User: The target is bacterial heat shock protein 15: MTQPAHNNAVRVDKWLWAARFFKTRSMAAKAVKGGKVHVNGHRAKASTGVKVDDRLEVTKGETAFEIDVRGLSEQRGPAARAVELYAETQASRERREAQATERRAARMSMPRPSLRPDKKQRRELRRFKQGE
The starting nanobody is: EVQLVESGGGLVQPGGSLRLSCAASGFDDDYALMSWVRQAPGKGLEWIGRISVLGFTDYNPSLKSLVTISRDNSKNTLYLQMNSLRAEDTATYYCARQDYRTKELDYWGQGTTVTVSS

Structure prediction before any mutation:
């Protein structure tokens, strides 16, 4: 079954859910209404459609993503299929990696009573990790 | 009506730093991509970089280590921070809006002049 007659556009909230930026349609819709989503620089609203080659900027928590739309879907498939729907820009990856590095450095500088790291803390020395 | 007004230019000594500003108005919901471009005397236009509405930046690789572009959306203002300036950075600096789909720089400011001289 091919996609419905909207093959040139999909509602942005449905697309974000299909691409797994949000776990539920409701979370995606809330993000759109909350101004967390821009399509080609314009704040998205309920009527906003997404087309192939659009650039989206999506804020999820404290993290922002800049992506190029590579495909359209109204259905949420497995993660391997979802990542085919977009390509994150190099600027977006670099910003996320820099922020992750800063968060790891800040956590490693926090006082800790232990004189030696346990196995969870040793994993954090190579990447940011909860344990809190 | 769309307006872009650059400011902050002037005379600066080699090795100095300067921050240029670009005040934007008339761009209701159209701040998708903003670019800085410069033109040295007697030369063509040189693209410096661009910034998205959420602050994602892309730079001319030859200038990436020398400049930082930022924006303050609450003030509708773009900034260009330039460090370690040299004589070859003497130019008129423009801000412009880049249409995301056509890639054209369709609205330009009048420019602000930076002179780097002893």
């Amino acid at each position: 079954m091919t996609q419905p007659a909207h093959n040139n556009a999909v509602r942005v909230d449905k697309w974000l859910w299909a691409a797994r930026f949000f776990k539920t349609r409701s979370m995606a819709a809330k993000a759109v209404k909350g101004g967390k989503v821009h399509v080609n620089g314009h704040r998205a609203k309920a009527s906003t459609g997404v087309k192939v080659d659009d650039r989206l900027e999506v804020t999820k928590g404290e993290t922002a993503f800049e992506i190029d739309v590579r495909g359209l879907s109204e259905q949420r498939g497995p993660a391997a299929r979802a990542v085919e729907l977009y390509a994150e820009t190099q600027a977006s990856r670099e910003r996320r990696e820099a922020q992750a590095t800063e968060r790891r450095a800040a956590r490693m500088s926090m006082p800790r009573p232990s004189l030696r790291p346990d196995k969870k803390q040793r994993r954090e020395l190579r990447r940011f990790k909860q344990g809190e | 009506e769309v307006q872009l007004v650059e400011s902050g230019g002037g005379l600066v000594q080699p090795g100095g730093s300067l921050r240029l500003s670009c005040a934007a108005s008339g761009f209701d919901d159209d701040y998708a991509l903003m670019s800085w471009v410069r033109q040295a005397p007697g030369k063509g236009l040189e693209w410096i970089g661009r910034i998205s509405v959420l602050g994602f930046t892309d730079y001319n690789p030859s200038l990436k280590s020398l400049v930082t572009i930022s924006r303050d959306n609450s003030k509708n203002t773009l900034y260009l921070q330039m460090n370690s300036l040299r004589a070859e950075d003497t130019a008129t600096y423009y801000c412009a809006r880049q249409d995301y789909r056509t890639k054209e720089l369709d609205y330009w400011g009048q420019g602000t002049t930076v002179t780097v001289s002893s």

Advisor: All structures and binding effects here are inferred by computation, not measured.

User: Numbering sequentially along each chain, what does the binder mutation V53F do?

Advisor: Val53, in CDR2, rests against target His38 and Gly41. With phenylalanine, the design is predicted to bind far worse than the start. No reliable pose emerges, perhaps because the rigid ring is too bulky here.

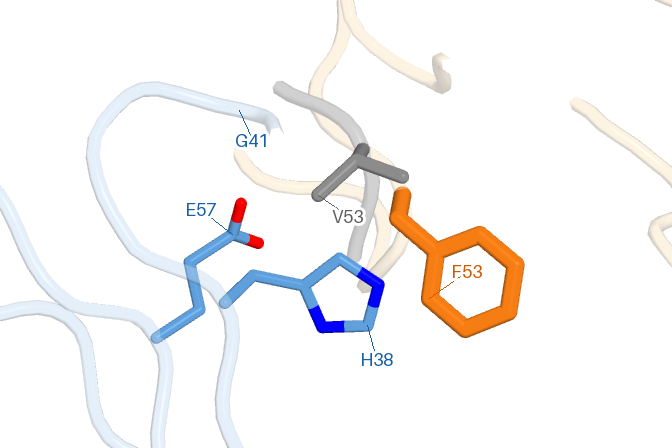
V53F is shown with the old side chain gray, the new one orange, and target His38, Gly41 and Glu57 blue. In every panel, a dashed line is a polar contact in that particular model; the text follows the consensus of the predictions, so the two can differ.

User: What about D30L+S52Y?

Advisor: Asp30 in CDR1 touches and hydrogen-bonds to target His42, while Ser52 in CDR2 hydrogen-bonds to target Glu57. The modelled interface deteriorates sharply, leaving the binder's placement uncertain. Tyrosine may crowd the serine's site, but the two effects cannot be separated.

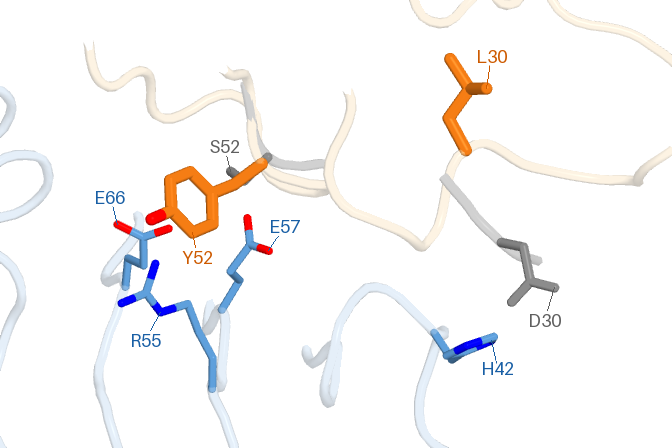
D30L+S52Y is overlaid on the earlier pose, near target His42 and Glu57.

User: And F56W?

Advisor: Phe56 in CDR2 lies across target strand residues Glu57, Ala64, Phe65 and Glu66 and helix residues Ala91, Ser92 and Arg95. This design is expected to be a much weaker binder. It has no dependable pose, suggesting that the larger ring does not fit between strand and helix.

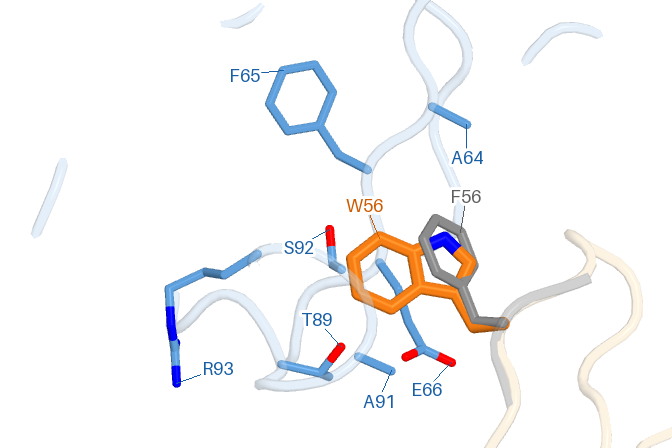
F56W is placed on the earlier pose, beside target Phe65, Glu66 and Ala91.

User: How does D30R+E104A fare?

Advisor: Asp30 contacts target His42, whereas Glu104 in CDR3 has no steady partner on the target. The pair is predicted to bind better and becomes the best design so far. Neither new residue makes a lasting contact. Reducing negative charge may suit the target's acidic strands, though neither mutation can be credited alone.

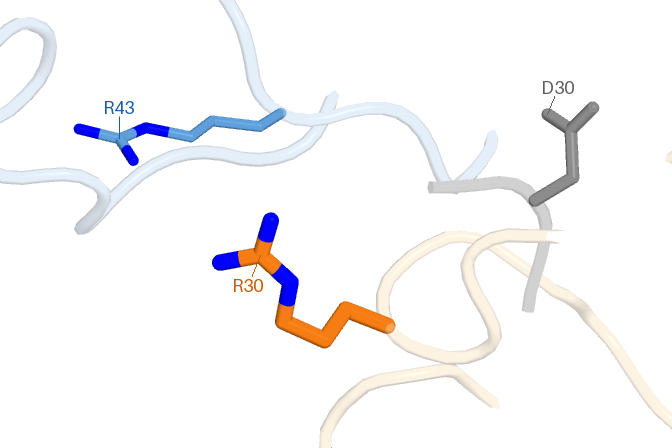
D30R appears near target Arg43, with the old binder laid onto the new pose.

User: What if A32L+S52K is added to that?

Advisor: Ala32 in CDR1 has no stable target contact, and Ser52 bonds to target Glu57. The result is far inferior by the score. No convincing pose forms. Lysine may be too long despite its complementary charge, or the leucine may be responsible.

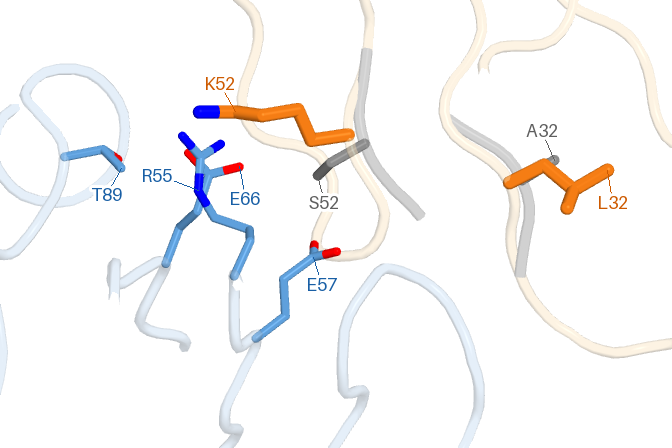
A32L+S52K is overlaid on the earlier pose, with target Arg55, Glu57 and Glu66.

User: What happens with F56M?

Advisor: Phe56 spans the target's strand and helix, and with methionine the modelled interface deteriorates greatly. Met56 retains target Glu66, Ala91, Ser92 and Arg95 but loses Glu57, Ala64 and Phe65. Binder Asp58 and Arg101 gain contacts, while Leu54 and Tyr100 each lose a hydrogen bond. A flexible chain probably cannot cover the surface that the flat ring does.

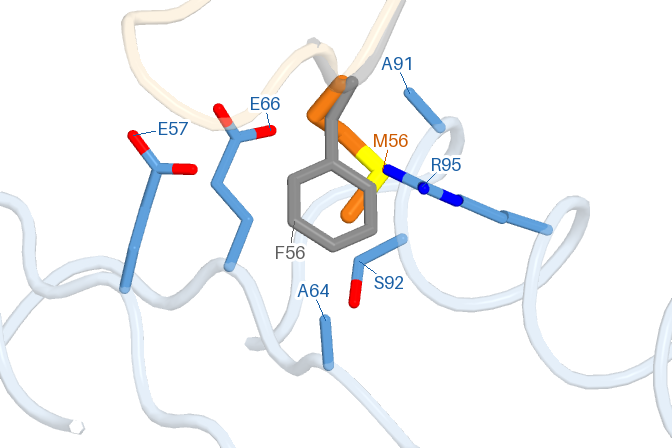
F56M is shown in the new pose, among target Ala64, Glu66, Ala91 and Arg95.

User: And F56H?

Advisor: This puts a different ring into the same strand and helix patch. The design is predicted to bind much worse, with no trustworthy pose. Histidine is likely too small and polar to replace phenylalanine.

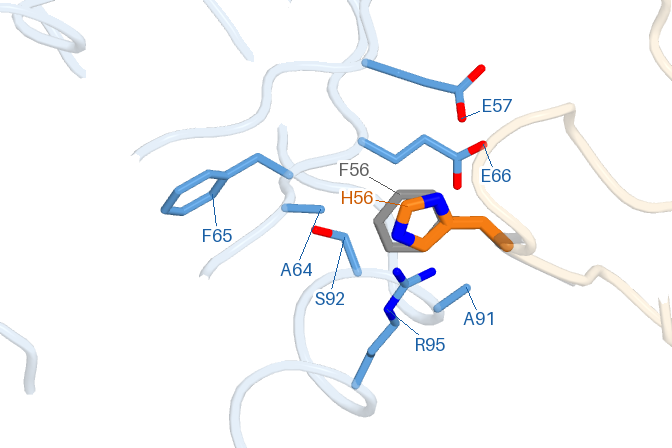
F56H is laid onto the earlier pose, near target Phe65, Ala91 and Arg95.

User: What does V53L do?

Advisor: In the best design so far, Val53 touches target His38. The leucine design is expected to be a stronger binder and is carried forward. Leu53 keeps that contact, and binder Asp29 and Ala32 now meet target His42 and Gly41, although Tyr100 loses its hydrogen bond to target Glu57. Leucine may fill the space better than valine while adapting more easily than phenylalanine.

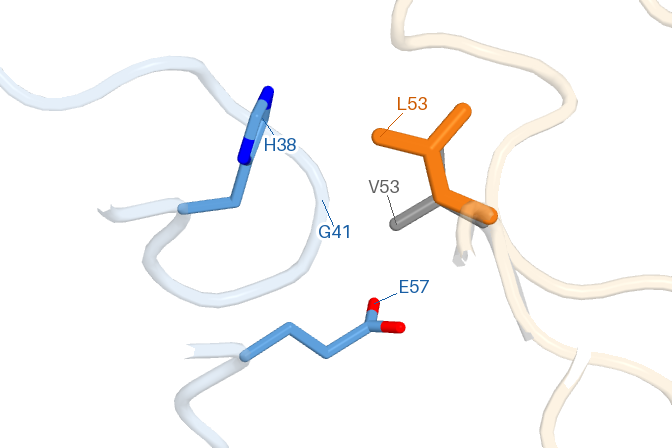
V53L is shown in the new pose, beside target His38, Gly41 and Glu57.

User: How about S52T?

Advisor: Ser52 offers a hydrogen bond to target Glu57. Threonine is greatly inferior by the score. It keeps the bond and also presses against Glu57, but the binder shifts. Even an extra methyl group may be too much here.

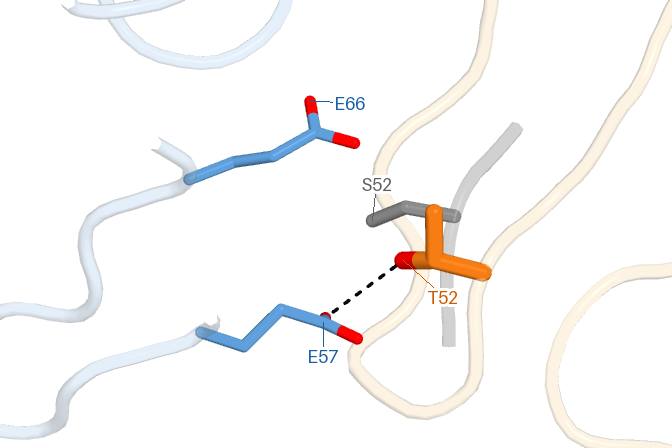
S52T appears with target Glu57 and Glu66.

User: And T102M?

Advisor: Thr102 in CDR3 makes no consistent target contact. With methionine, the design is predicted to bind far worse. Met102 finds no partner either, and the pose moves; the contacts do not explain the loss.

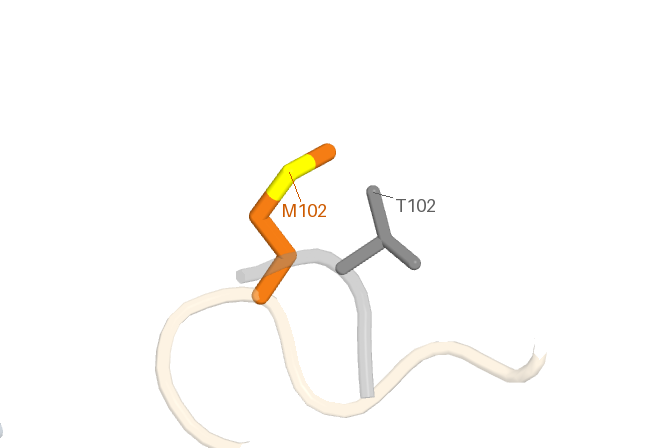
T102M is shown with no target residue close enough to draw.

User: What comes of D58Y?

Advisor: Asp58 in CDR2 has no steady hold on the target. The modelled interface deteriorates markedly. Tyr58 gains no lasting contact, and the binder repositions, restoring the hydrogen bond from Tyr100 to target Glu57. The cause of the decline is unclear.

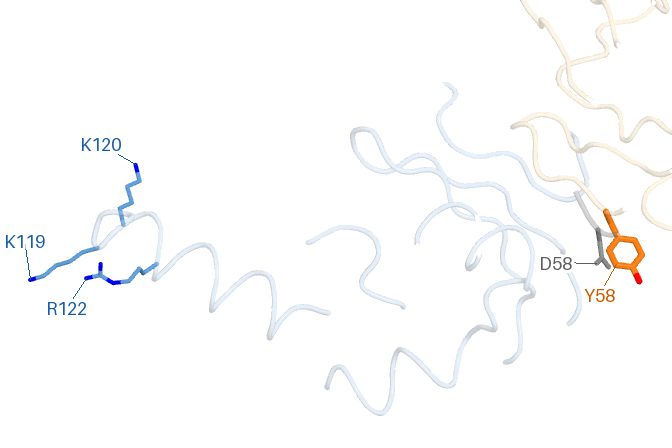
D58Y appears with target Lys119, Lys120 and Arg122.

User: What about R50D?

Advisor: Arg50 in CDR2 forms a salt bridge with target Glu66 and sits near the like-charged target Arg55. The aspartate design is expected to be a far weaker binder. It lacks a reliable pose, plausibly because attraction to Glu66 turns into repulsion.

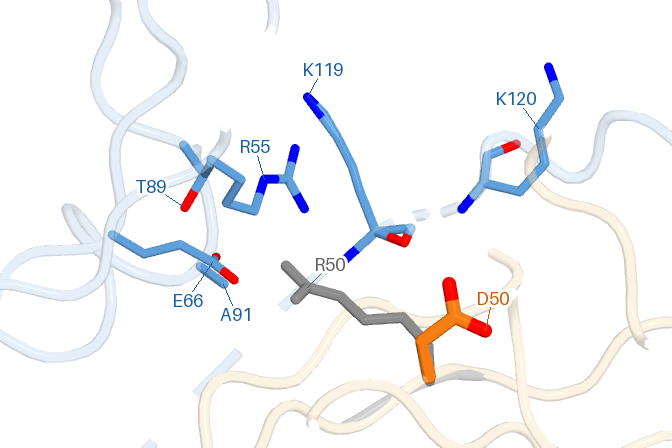
R50D is overlaid on the earlier pose, near target Arg55 and Glu66.

User: And D29F?

Advisor: Asp29 in CDR1 leans on target His42 and hydrogen-bonds to it. This design is superior by the score and becomes the best design so far. Phe29 has no steady target contact, but the pose shifts: binder Tyr31, Leu53 and Arg101 gain packing with target His38, Glu57 and Asn40, respectively, while Ala32 leaves target Gly41. The benefit may come indirectly from this resettling or from the lost negative charge.

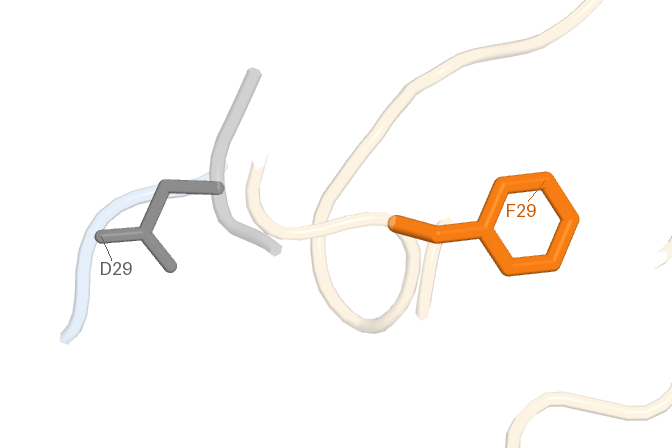
D29F is shown in the new pose, with no target residue near enough to draw.

User: How does F56D fare on that background?

Advisor: Phe56 now covers target Ala64, Phe65, Glu66, Ala91, Ser92 and Arg95. With aspartate, the design is predicted to bind much worse, and its placement is uncertain. The mutation probably sacrifices the ring's packing while setting a negative charge beside target Glu66.

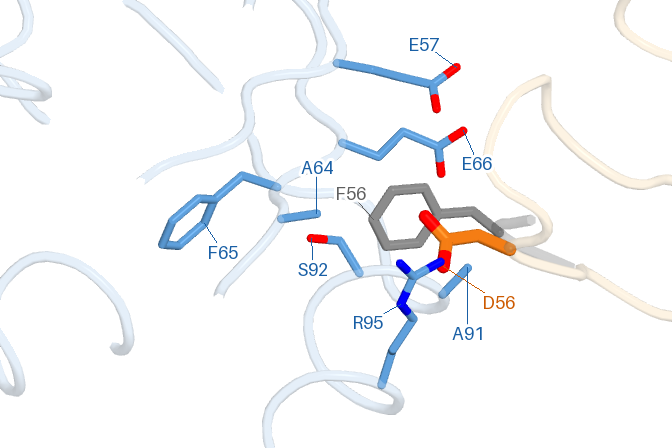
F56D is placed on the earlier pose, among target Glu57, Phe65, Glu66 and Arg95.

User: What does L54K do?

Advisor: Leu54 in CDR2 rests on target Glu57 and makes backbone hydrogen bonds to Glu57 and Arg95. The modelled interface deteriorates severely, with no convincing pose. Lysine could offer the same backbone bonds, so lost packing or repulsion from target Arg95 is the likelier cause.

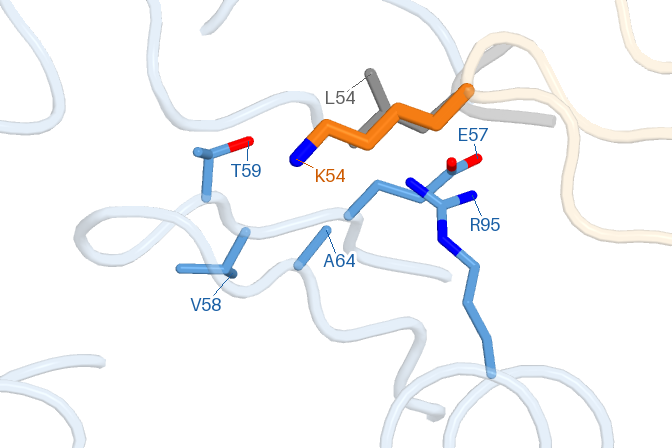
L54K is laid onto the earlier pose, beside target Glu57, Thr59 and Arg95.

User: And L53K?

Advisor: Leu53 sits against target His38 and Glu57. The lysine design is far inferior by the score and has no dependable pose. Despite the nearby acid, this spot seems to prefer nonpolar packing to a charge.

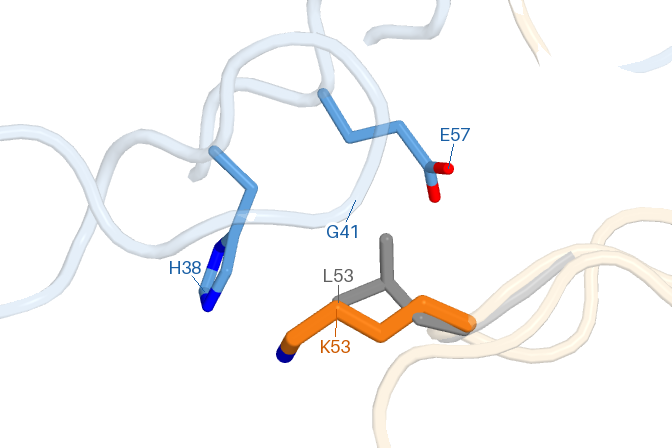
L53K is overlaid on the earlier pose, near target His38, Gly41 and Glu57.

User: What happens with R101T?

Advisor: Arg101 in CDR3 forms a salt bridge with target Asp54, hydrogen-bonds to the backbone of Val52, and touches Asn40 and Asp53, close to the target's like-charged Lys51. This design is expected to be a much weaker binder. Thr101 only grazes Asn40, though binder Tyr100 regains its bond to target Glu57. Threonine presumably lacks both the reach and the charge for this acidic patch.

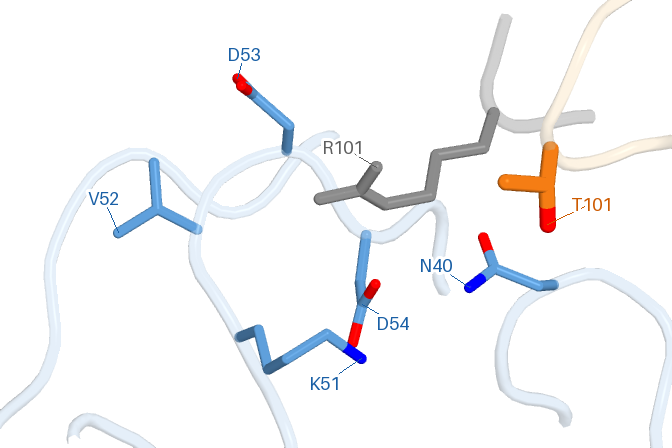
R101T appears with target Asn40, Val52, Asp53 and Asp54.

User: Which design is best overall?

Advisor: The one carrying D29F+D30R+V53L+E104A, which is predicted to bind far better than the start, with a confidently modelled interface: EVQLVESGGGLVQPGGSLRLSCAASGFDFRYALMSWVRQAPGKGLEWIGRISLLGFTDYNPSLKSLVTISRDNSKNTLYLQMNSLRAEDTATYYCARQDYRTKALDYWGQGTTVTVSS

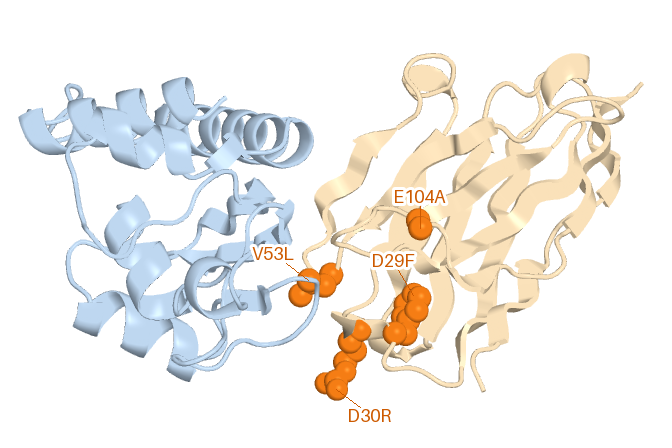
The final complex shows the target in pale blue and the binder in pale orange, with side chains that differ from the start as orange spheres.

User: What does this target want from a binder?

Advisor: The predictions favor a closely fitted CDR2. That means a positive Arg50 for target Glu66, a small Ser52 for target Glu57, a nonpolar Leu53 against target His38, and Leu54 with its backbone bonded to target Glu57 and Arg95. Phe56 bridges the target's strand and helix, and outperforms the larger, more flexible and more polar replacements tried.

In CDR3, they favor the long, positive Arg101 reaching target Asp54. Binder Tyr31 and Tyr100 add packing, and framework Lys64 pairs with target Glu94, although no mutation tests these three.

The predictions argue against extra bulk at binder position 52, phenylalanine at 53, and lysine at 53 or 54. Replacing binder Asp29, and Asp30 together with Glu104, is favored even at the cost of hydrogen bonds to target His42. Removing an acid is not always helpful, however, and a residue without target contacts is not necessarily free to change: tyrosine for Asp58 and methionine for Thr102 are both strongly disfavored.